# A minibinder for a GyrI-like domain

The target is a GyrI-like domain-containing protein from Paraburkholderia dinghuensis. Its site combines an arginine-rich N-terminal stretch with a helix and neighbouring nonpolar side chains. The binder has 93 residues, forming five strands, a helix and a short tail.

Target sequence: MRGRMAHRGRSGAGGGSAVCRHDSAKKRHRHVRRRTVRVGAIVNRSIPAIRPADCHGDTIMKRSDVKLVNLEPMNLLAVGHVGPYTKIGDAFDTLAQWLGARRVQTSGAKLVGIFYDDPNQVEASKLRASAAIHLPEAPDVTATSPVERIQLRGGAHAMLLHEGPYDDLNAAWTWFYADWLPNSGRQADFAAPSFELYLNTPEEVAPDALRTELYLPLV

Starting binder: RRRRIIIIEVEGGRIIAVVIFERRNKAVIILIIEDRNGGYSVVVILIDFDDDDDDDEYDYDQDIFDFDDEEEAREFFQFNLDVWRLFFPRRRQ

Predicted complex (target, then binder):
């Protein structure tokens, strides 16, 4: 037995893979006992205040750091997020829970942050984003709420490789849109969203060694 | 701030595997419980530490998945471990 409901929530009738946690109507017939797991905490002790690695403000970006690329369309599984972009991690957590419950293979996957609104123009509580994953092999899984299949269009994009802490990404985007783009001879395609592709993680490397590709869609 | 200690209580079984991912404001816990009656459960717990209305407890959500044998439970545990290794360090600020 696989532990997914494929065993599974049959009373749900439409499911390919079992929806494991949704109180899907079915558990295996073998056991009836519920597990009780309680999480308790003892008072948090002081955590040292870390002097933030200051975002040293001044861009070190150069026009030669931007590459013009022609992308294939990207099919993604995604969870939408409305609110401050700094909270997009909540949508990534929801996506992770969904993928784990369905045993989706994630080897070789890349995480993608998709941003639909300009934070200088839209109130933080109304900003729209998607937390997404690109899987190298299309999974045989039906997307169910809150997870959706979405596509980033292919075609012309500008790509900037950013090396450094995520706190510096807003400055990199500001330079990309306010300095590089007006002097590039190109036009942004505002009908398509910009996005970030995360090449490594804070658990793997120090913040100065984080690598993020920034993609600006072009007409 | 004080050190954070997470206490996990299990009724009706024993913990035979556990992995904890922890960052400043969140934790993810993946564990396998062996039932006294011979079954197994994998539990995935998400904890949010930003709740100040109870210093002795945290807000959390959990998913429980039942299995007939240990090998199936450990395989499912490993899938979730691999997913969370990819996702958990995500901190876009």
């Amino acid at each position: 037995m696989r532990g997914r409901m494929a065993h599974r929530g049959r009373s749900g009738a439409g499911g390919g893979s079992a929806v494991c946690r949704h109180d899907s109507a079915k558990k295996r017939h073998r056991h009836v006992r519920r597990r009780t797991v309680r999480v308790g905490a003892i008072v948090n002790r002081s955590i040292p205040a870390i002097r933030p690695a200051d975002c040293h403000g001044d861009t070190i970006m150069k026009r030669s750091d931007v590459k013009l690329v022609n992308l294939e369309p990207m099919n993604l599984l995604a969870v939408g997020h409305v609110g401050p972009y700094t909270k997009i991690g909540d949508a990534f957590d929801t996506l992770a829970q969904w993928l784990g419950a369905r045993r989706v293979q994630t080897s070789g996957a890349k995480l993608v942050g998709i941003f639909y609104d300009d934070p200088n123009q839209v109130e933080a509580s109304k900003l729209r984003a998607s937390a997404a994953i690109h899987l190298p092999e299309a999974p045989d899984v039906t997307a169910t709420s809150p997870v959706e299949r979405i596509q980033l269009r292919g075609g012309a994009h500008a790509m900037l490789l950013h090396e450094g802490p995520y706190d510096d990404l807003n400055a990199a985007w500001t330079w990309f849109y306010a300095d590089w783009l007006p002097n590039s001879g190109r036009q942004a395609d505002f009908a398509a969203p910009s996005f970030e592709l995360y090449l490594n993680t804070p658990e793997e490397v120090a913040p100065d060694a984080l690598r993020t590709e920034l993609y600006l869609p072009l007409v | 701030r004080r050190r954070r200690i997470i206490i996990i209580e299990v009724e009706g079984g024993r913990i035979i595997a556990v992995v904890i991912f922890e960052r400043r404001n969140k934790a993810v816990i993946i564990l396998i419980i062996e039932d006294r009656n011979g079954g197994y459960s994998v539990v995935v717990i998400l904890i949010d530490f930003d709740d100040d209305d109870d210093d002795d407890e945290y807000d959390y959500d959990q998913d429980i998945f039942d299995f007939d044998d240990e090998e199936e439970a450990r395989e499912f545990f490993q899938f979730n471990l691999d997913v969370w290794r990819l996702f958990f360090p995500r901190r876009r600020q």

All structures here are computed, and every gain, loss or tie is likewise an estimate, not a measurement. Each trial modifies the running best. Below, numbered positions belong to the binder, and names such as Q97 to the target.

## Strands 1 and 5

Trial 1 substitutes I to Y at position 8, Q to V at 62 and D to Q at 63. The old residues only graze the target, at R38, at R21 and V37, and at Q97, respectively. This binder is predicted to outperform the starting design and becomes the running best. The pose shifts, the new glutamine rests against Q97, and position 61 gains a hydrogen bond to it. A neutral amide may suit this spot, though the credit cannot be divided among the substitutions.

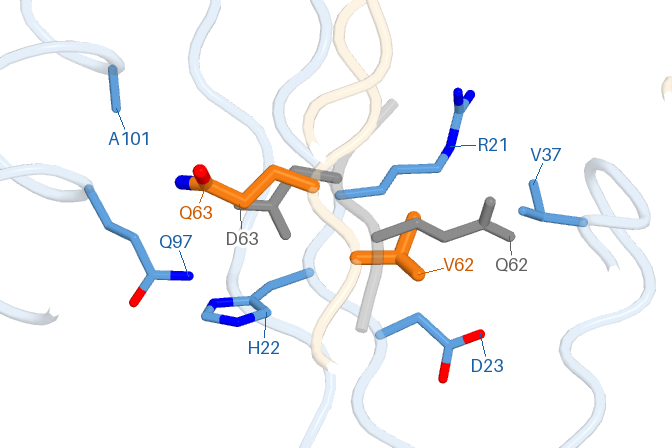
Q to V at 62 and D to Q at 63 near R21, V37 and Q97, with old side chains gray, new ones orange and target residues blue, as in all close-ups. These views use one predicted model apiece and draw its polar contacts as dashes; only those that persist from model to model count as bonds in the text.

Trial 2 changes I to S at position 6, which skims V39, G40 and I42, and D to E at 59, which skims A25 and K26. The pair is predicted to be affinity-neutral. Serine holds no lasting contact and glutamate brushes H29, so probably little was at stake.

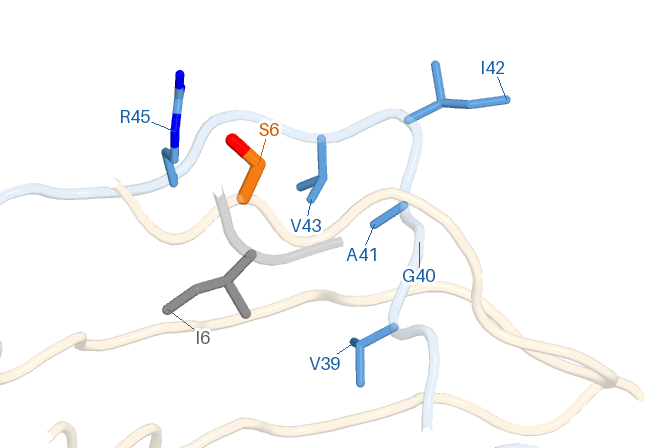
I to S at 6, with target V39, G40 and I42.

## The helix and the periphery

Trial 3 makes D to A at position 48, L to Y at 86 and R to Q at 91. The aspartate lies near the like-charged D90, the leucine leans on L111, and the arginine grazes T86 and Y166. Together they greatly impair predicted binding. Alanine removes the repulsion, tyrosine hydrogen-bonds to the backbone of A109 and K110, and glutamine to D93. However, the pose shifts and the tail loses packing on P202 and F92, perhaps because tyrosine crowds a space suited to leucine.

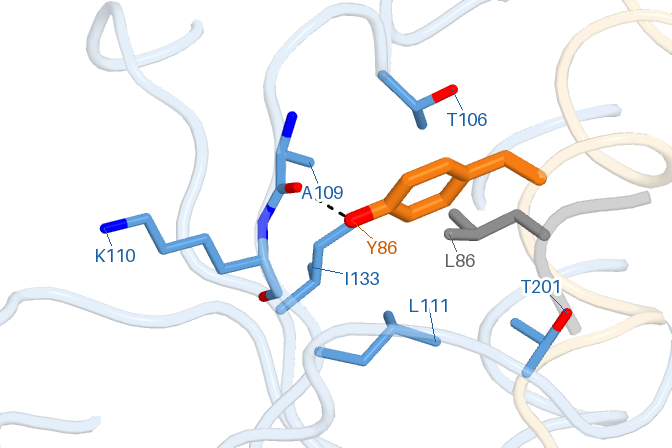
L to Y at 86, with target A109, K110 and L111.

Trial 4 brings R to S at position 1, which has no stable partner, and D to V at 66, which brushes R35. The binder is expected to be about as sticky toward the target as before. Serine hydrogen-bonds to N44 and S46 and valine contacts little, while position 90 loses packing; these changes may cancel.

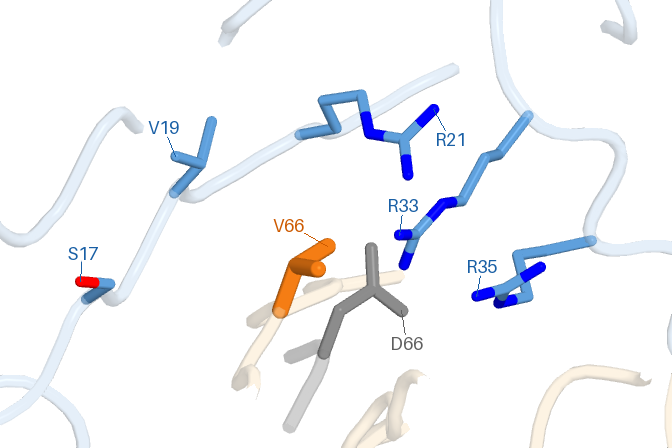
D to V at 66, with target S17, V19, R33 and R35.

Trial 5 takes E to Q at position 22 and E to R at 72, neither in steady contact with the target. The variant is predicted to bind no differently. The replacements also find no partner, which plausibly explains why even a charge reversal is tolerated.

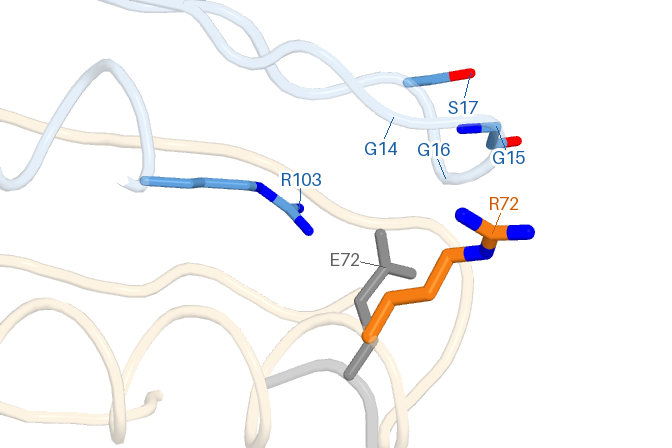
E to R at 72, with target S17 and R103.

## Along the sheet

Trial 6 changes D to Q at position 35, salt-bridged to R35, and D to P at 61, hydrogen-bonded to Q97. Modelling suggests that the binder loses affinity. Both interactions disappear and the pose moves. Proline is a plausible cause, since it lacks a polar side chain and a backbone NH and fits strands poorly; the salt bridge also vanishes in trial 2 without a net cost.

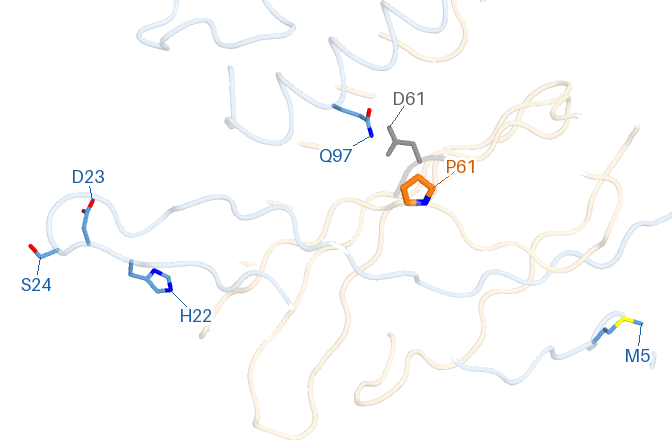
D to P at 61, with target H22, D23 and Q97.

Trial 7 combines R to H at position 1, D to R at 61 and D to V at 68. Only position 61 has a steady partner, Q97. This binder is predicted to perform like the running best. Histidine meets V43, valine stays free, and arginine keeps the Q97 hydrogen bond while reaching S24. Hydrogen bonding seems to matter more than charge at 61.

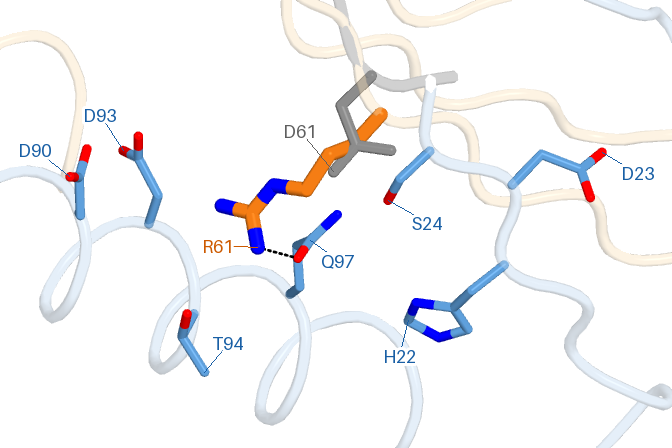
D to R at 61, with target S24 and Q97.

Trial 8 substitutes I to N at position 20, which lacks a regular contact, and V to I at 62, which grazes R21. The computed classification is affinity-neutral. Asparagine remains unpartnered and isoleucine only skims M5 and V37, apparently too lightly to matter.

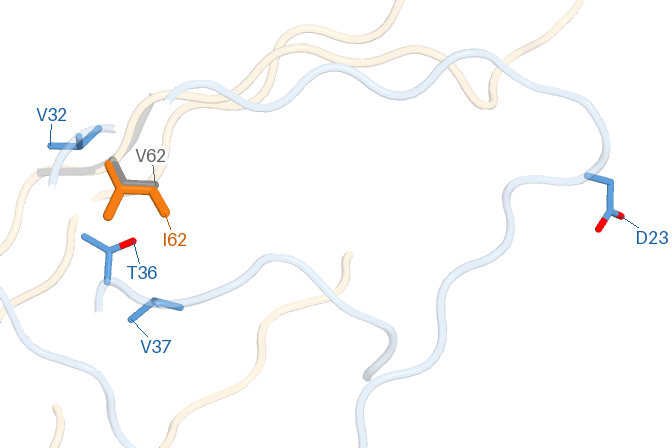
V to I at 62, with target D23 and V37.

Trial 9 makes I to A at position 6, loosely touching V39, G40 and I42, and E to D at 9, which meets R38 through backbone pairing, packing and a salt bridge. Predicted binding hardly moves. Alanine brushes V39, and the shorter acid bridges to R35 instead, suggesting that this arginine-rich stretch offers alternative partners.

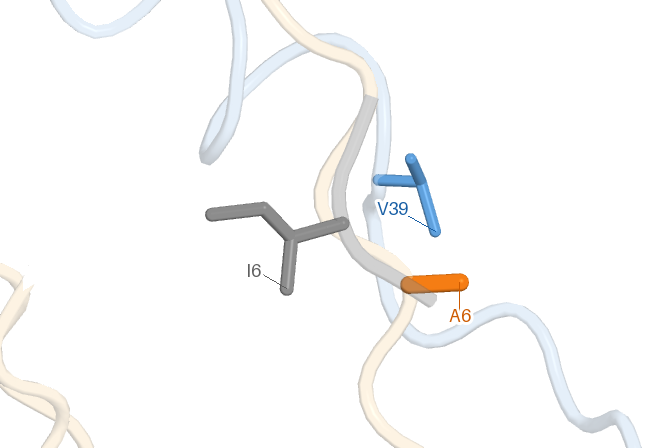
I to A at 6 near target V39, with the old binder overlaid on the new pose.

## The helix and strand 4

Trial 10 changes D to T at position 66, which grazes R35, and R to P at 85, which grazes T201 and E203. The modelled binder is far less sticky toward the target. Threonine has no steady contact, proline keeps the same faint ones, and the pose shifts. Direct contacts explain little, but proline may distort the helix that carries the binder's main nonpolar face.

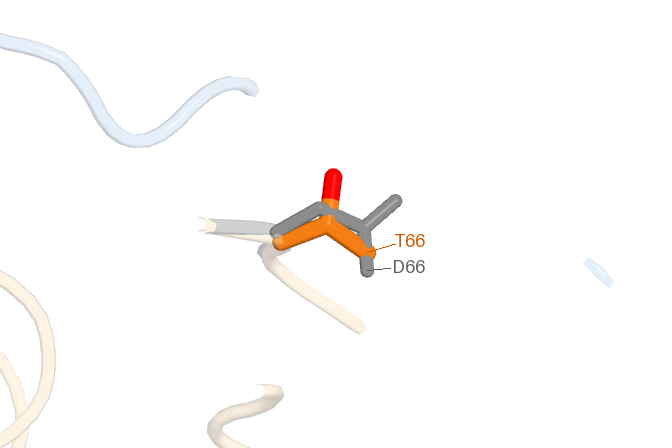
D to T at 66, with the old binder overlaid on the new pose and no target residue near enough to draw.

Trial 11 brings L to M at position 46, E to T at 57 and E to N at 72. The leucine lies against D93 and Q97, position 57 brushes R28, and 72 is free. The variant is predicted to bind worse. Methionine keeps both partners, threonine meets H29 and asparagine stays free. The pose shifts and polar contacts drop out elsewhere, but no clear cause emerges.

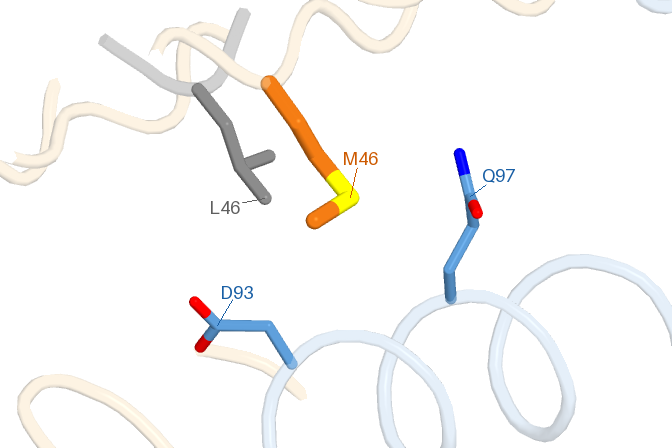
L to M at 46, with target D93 and Q97.

Trial 12 takes L to Y at position 46, against D93 and Q97, and F to Y at 87, nestled among F92, L95, A96, L99, L111 and I133. Modelling suggests a large loss of affinity. Position 46 keeps only Q97, and the tyrosine at 87 abandons the pocket for D93. Burying a hydroxyl among nonpolar side chains is costly, making 87 the likelier cause, although it is not tested alone.

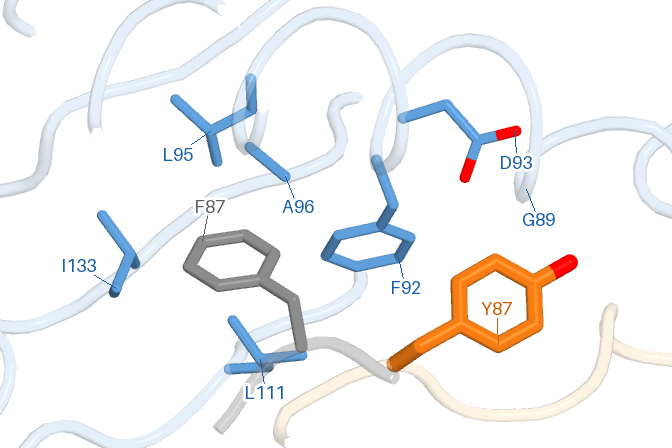
F to Y at 87, with target F92, D93, L95, L111 and I133.

## Strand 5, the loops and the chain ends

Trial 13 substitutes Q to E at position 63, I to Q at 64 and P to D at 89. These rest on Q97, graze V19 and rest on P202, respectively. The binder is predicted to match the running best. Each replacement keeps the same partner despite a shifted pose, so these sites appear to accept varied chemistry.

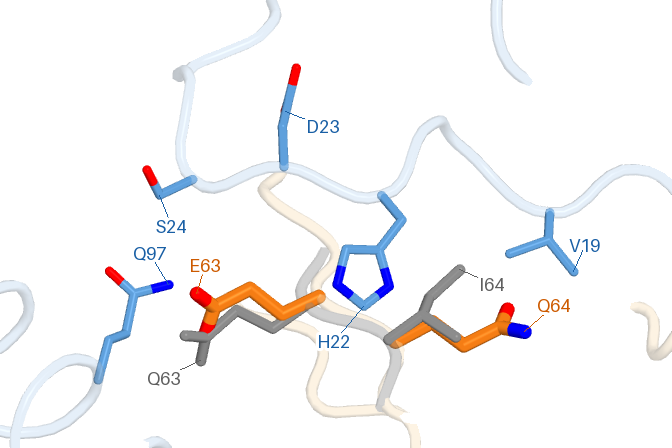
Q to E at 63 and I to Q at 64 near target V19 and Q97, with the old binder overlaid on the new pose.

Trial 14 changes I to W at position 64, which grazes V19, and R to L at 92, which touches F115, hydrogen-bonds to N170 and salt-bridges to E196. The prediction is affinity-neutral. Tryptophan merely brushes C20, and leucine Y166. The contacts do not explain why losing the arginine's network costs so little.

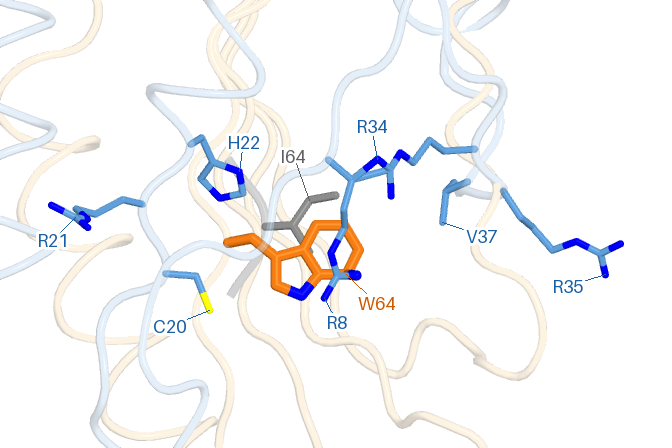
I to W at 64, with target C20 and R21.

Trial 15 makes E to F at position 57, which skims R28, and R to I at 90, which lies against F92 and L111 and hydrogen-bonds to Y166. The pair improves predicted binding and is carried forward. Phenylalanine packs against R28, while isoleucine keeps L111 and adds Y198. An aromatic ring can pair well with arginine, and isoleucine spares a nonpolar patch from holding a charge; either or both may account for the gain.

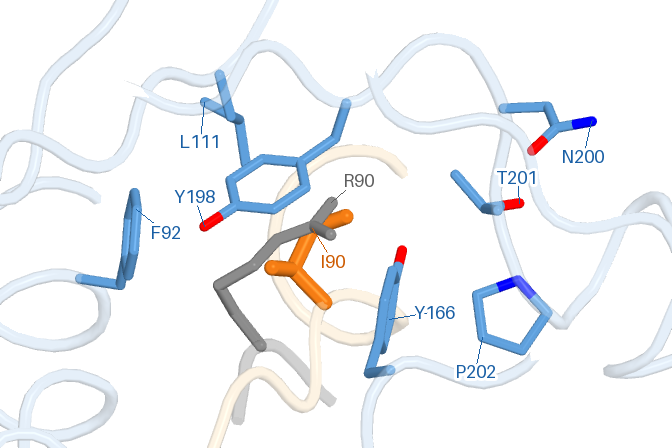
R to I at 90, with target F92, L111, Y166 and Y198.

Trial 16 combines E to I at position 11, V to Y at 62 and R to F at 92. The first two pair by backbone with T36 and D23, and the arginine engages I88, L169, N170 and E196. The modelled binder is about as sticky as before. Isoleucine loses T36, tyrosine hydrogen-bonds to the R30 backbone, and phenylalanine grazes Y166. Added packing on F92, I88 and E203 may offset the losses.

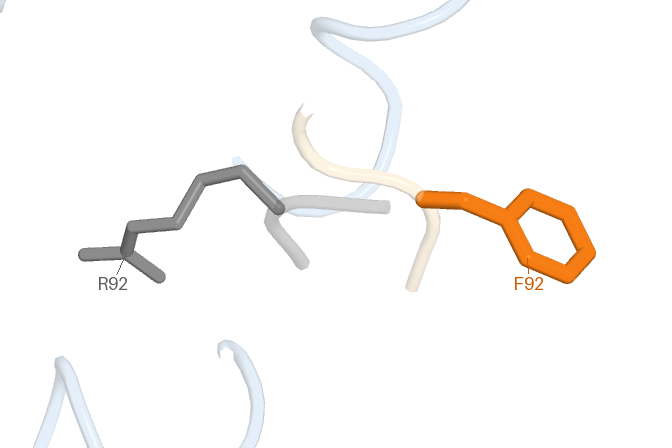
R to F at 92, with the old binder overlaid on the new pose and no target residue near enough to draw.

Trial 17 takes R to S at position 1 and R to K at 2, both brushing N44, and R to K at 85, brushing E203. The variant is predicted to bind about equally well. The replacements at most graze S46 and R45, consistent with peripheral roles. Lysine at 85, unlike proline, also suits a helix.

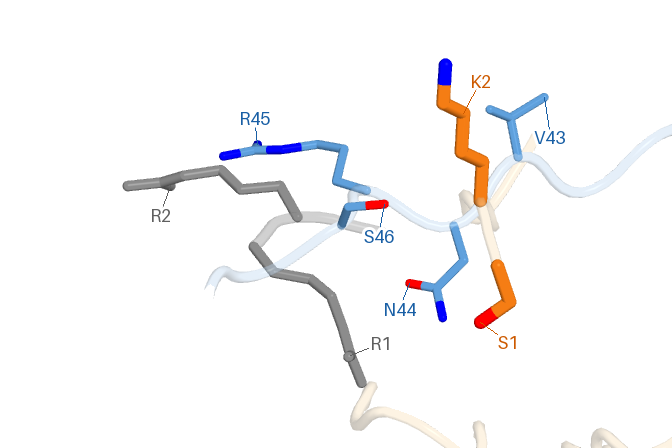
R to S at 1 and R to K at 2 near target N44, R45 and S46, with the old binder overlaid on the new pose.

Trial 18 changes Y to Q at position 8, I to M at 29 and L to A at 86, which pack against R38, V39 and L111, respectively. Modelling suggests that affinity falls sharply. Glutamine and methionine hold no steady contact, alanine scarcely reaches L111, and strand 1 loses backbone bonds to G40 and I42. Weakening the sheet and helix contacts together probably explains the drop.

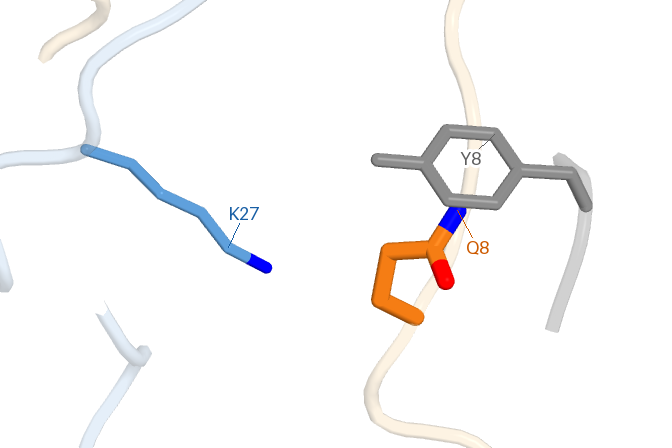
Y to Q at 8 near target K27, with the old binder overlaid on the new pose.

## The whole interface

The best design overall comes from trial 15 and is predicted to bind better than the start, with a confidently modelled interface. It carries I to Y at position 8, E to F at 57, Q to V at 62, D to Q at 63 and R to I at 90.

Final binder: RRRRIIIYEVEGGRIIAVVIFERRNKAVIILIIEDRNGGYSVVVILIDFDDDDDDDFYDYDVQIFDFDDEEEAREFFQFNLDVWRLFFPIRRQ

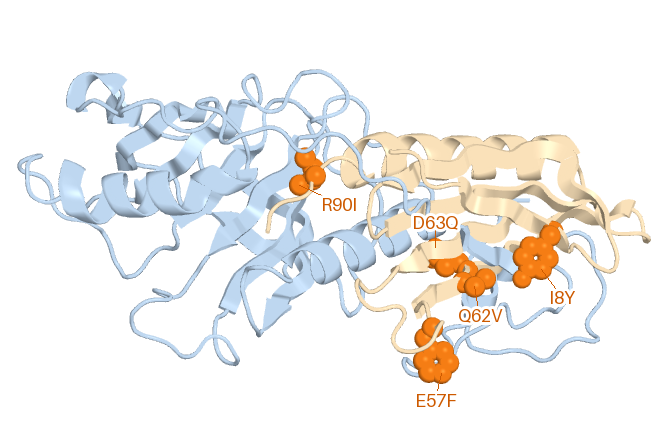
The final complex, with the target pale blue, the binder pale orange and side chains that differ from the start as orange spheres.

The predictions favor an intact binder helix with a nonpolar face: phenylalanine at 87 in the pocket around F92, L99 and I133, leucine at 86 against L111, and positions 76, 79, 83 and 84 covering the target's helix and the loop after it. Isoleucine at 90 extends this face to Y198.

They also favor strands that pair with the target's backbone, from T36 to I42 and from R21 to D23. The best design sets aromatics at 8 and 57 against target arginines, an acid at 9 beside R38, isoleucine at 29 on V39, and leucine at 46 and polar side chains at 61 and 63 beside Q97. Positions 1, 6, 62, 64 and 92 tolerate variety.

The changes to avoid, each seen only alongside others, are proline at 61 or 85, a hydroxyl on the ring at 87, a much larger or smaller residue at 86, and loss of the packing at 8 and 29 together.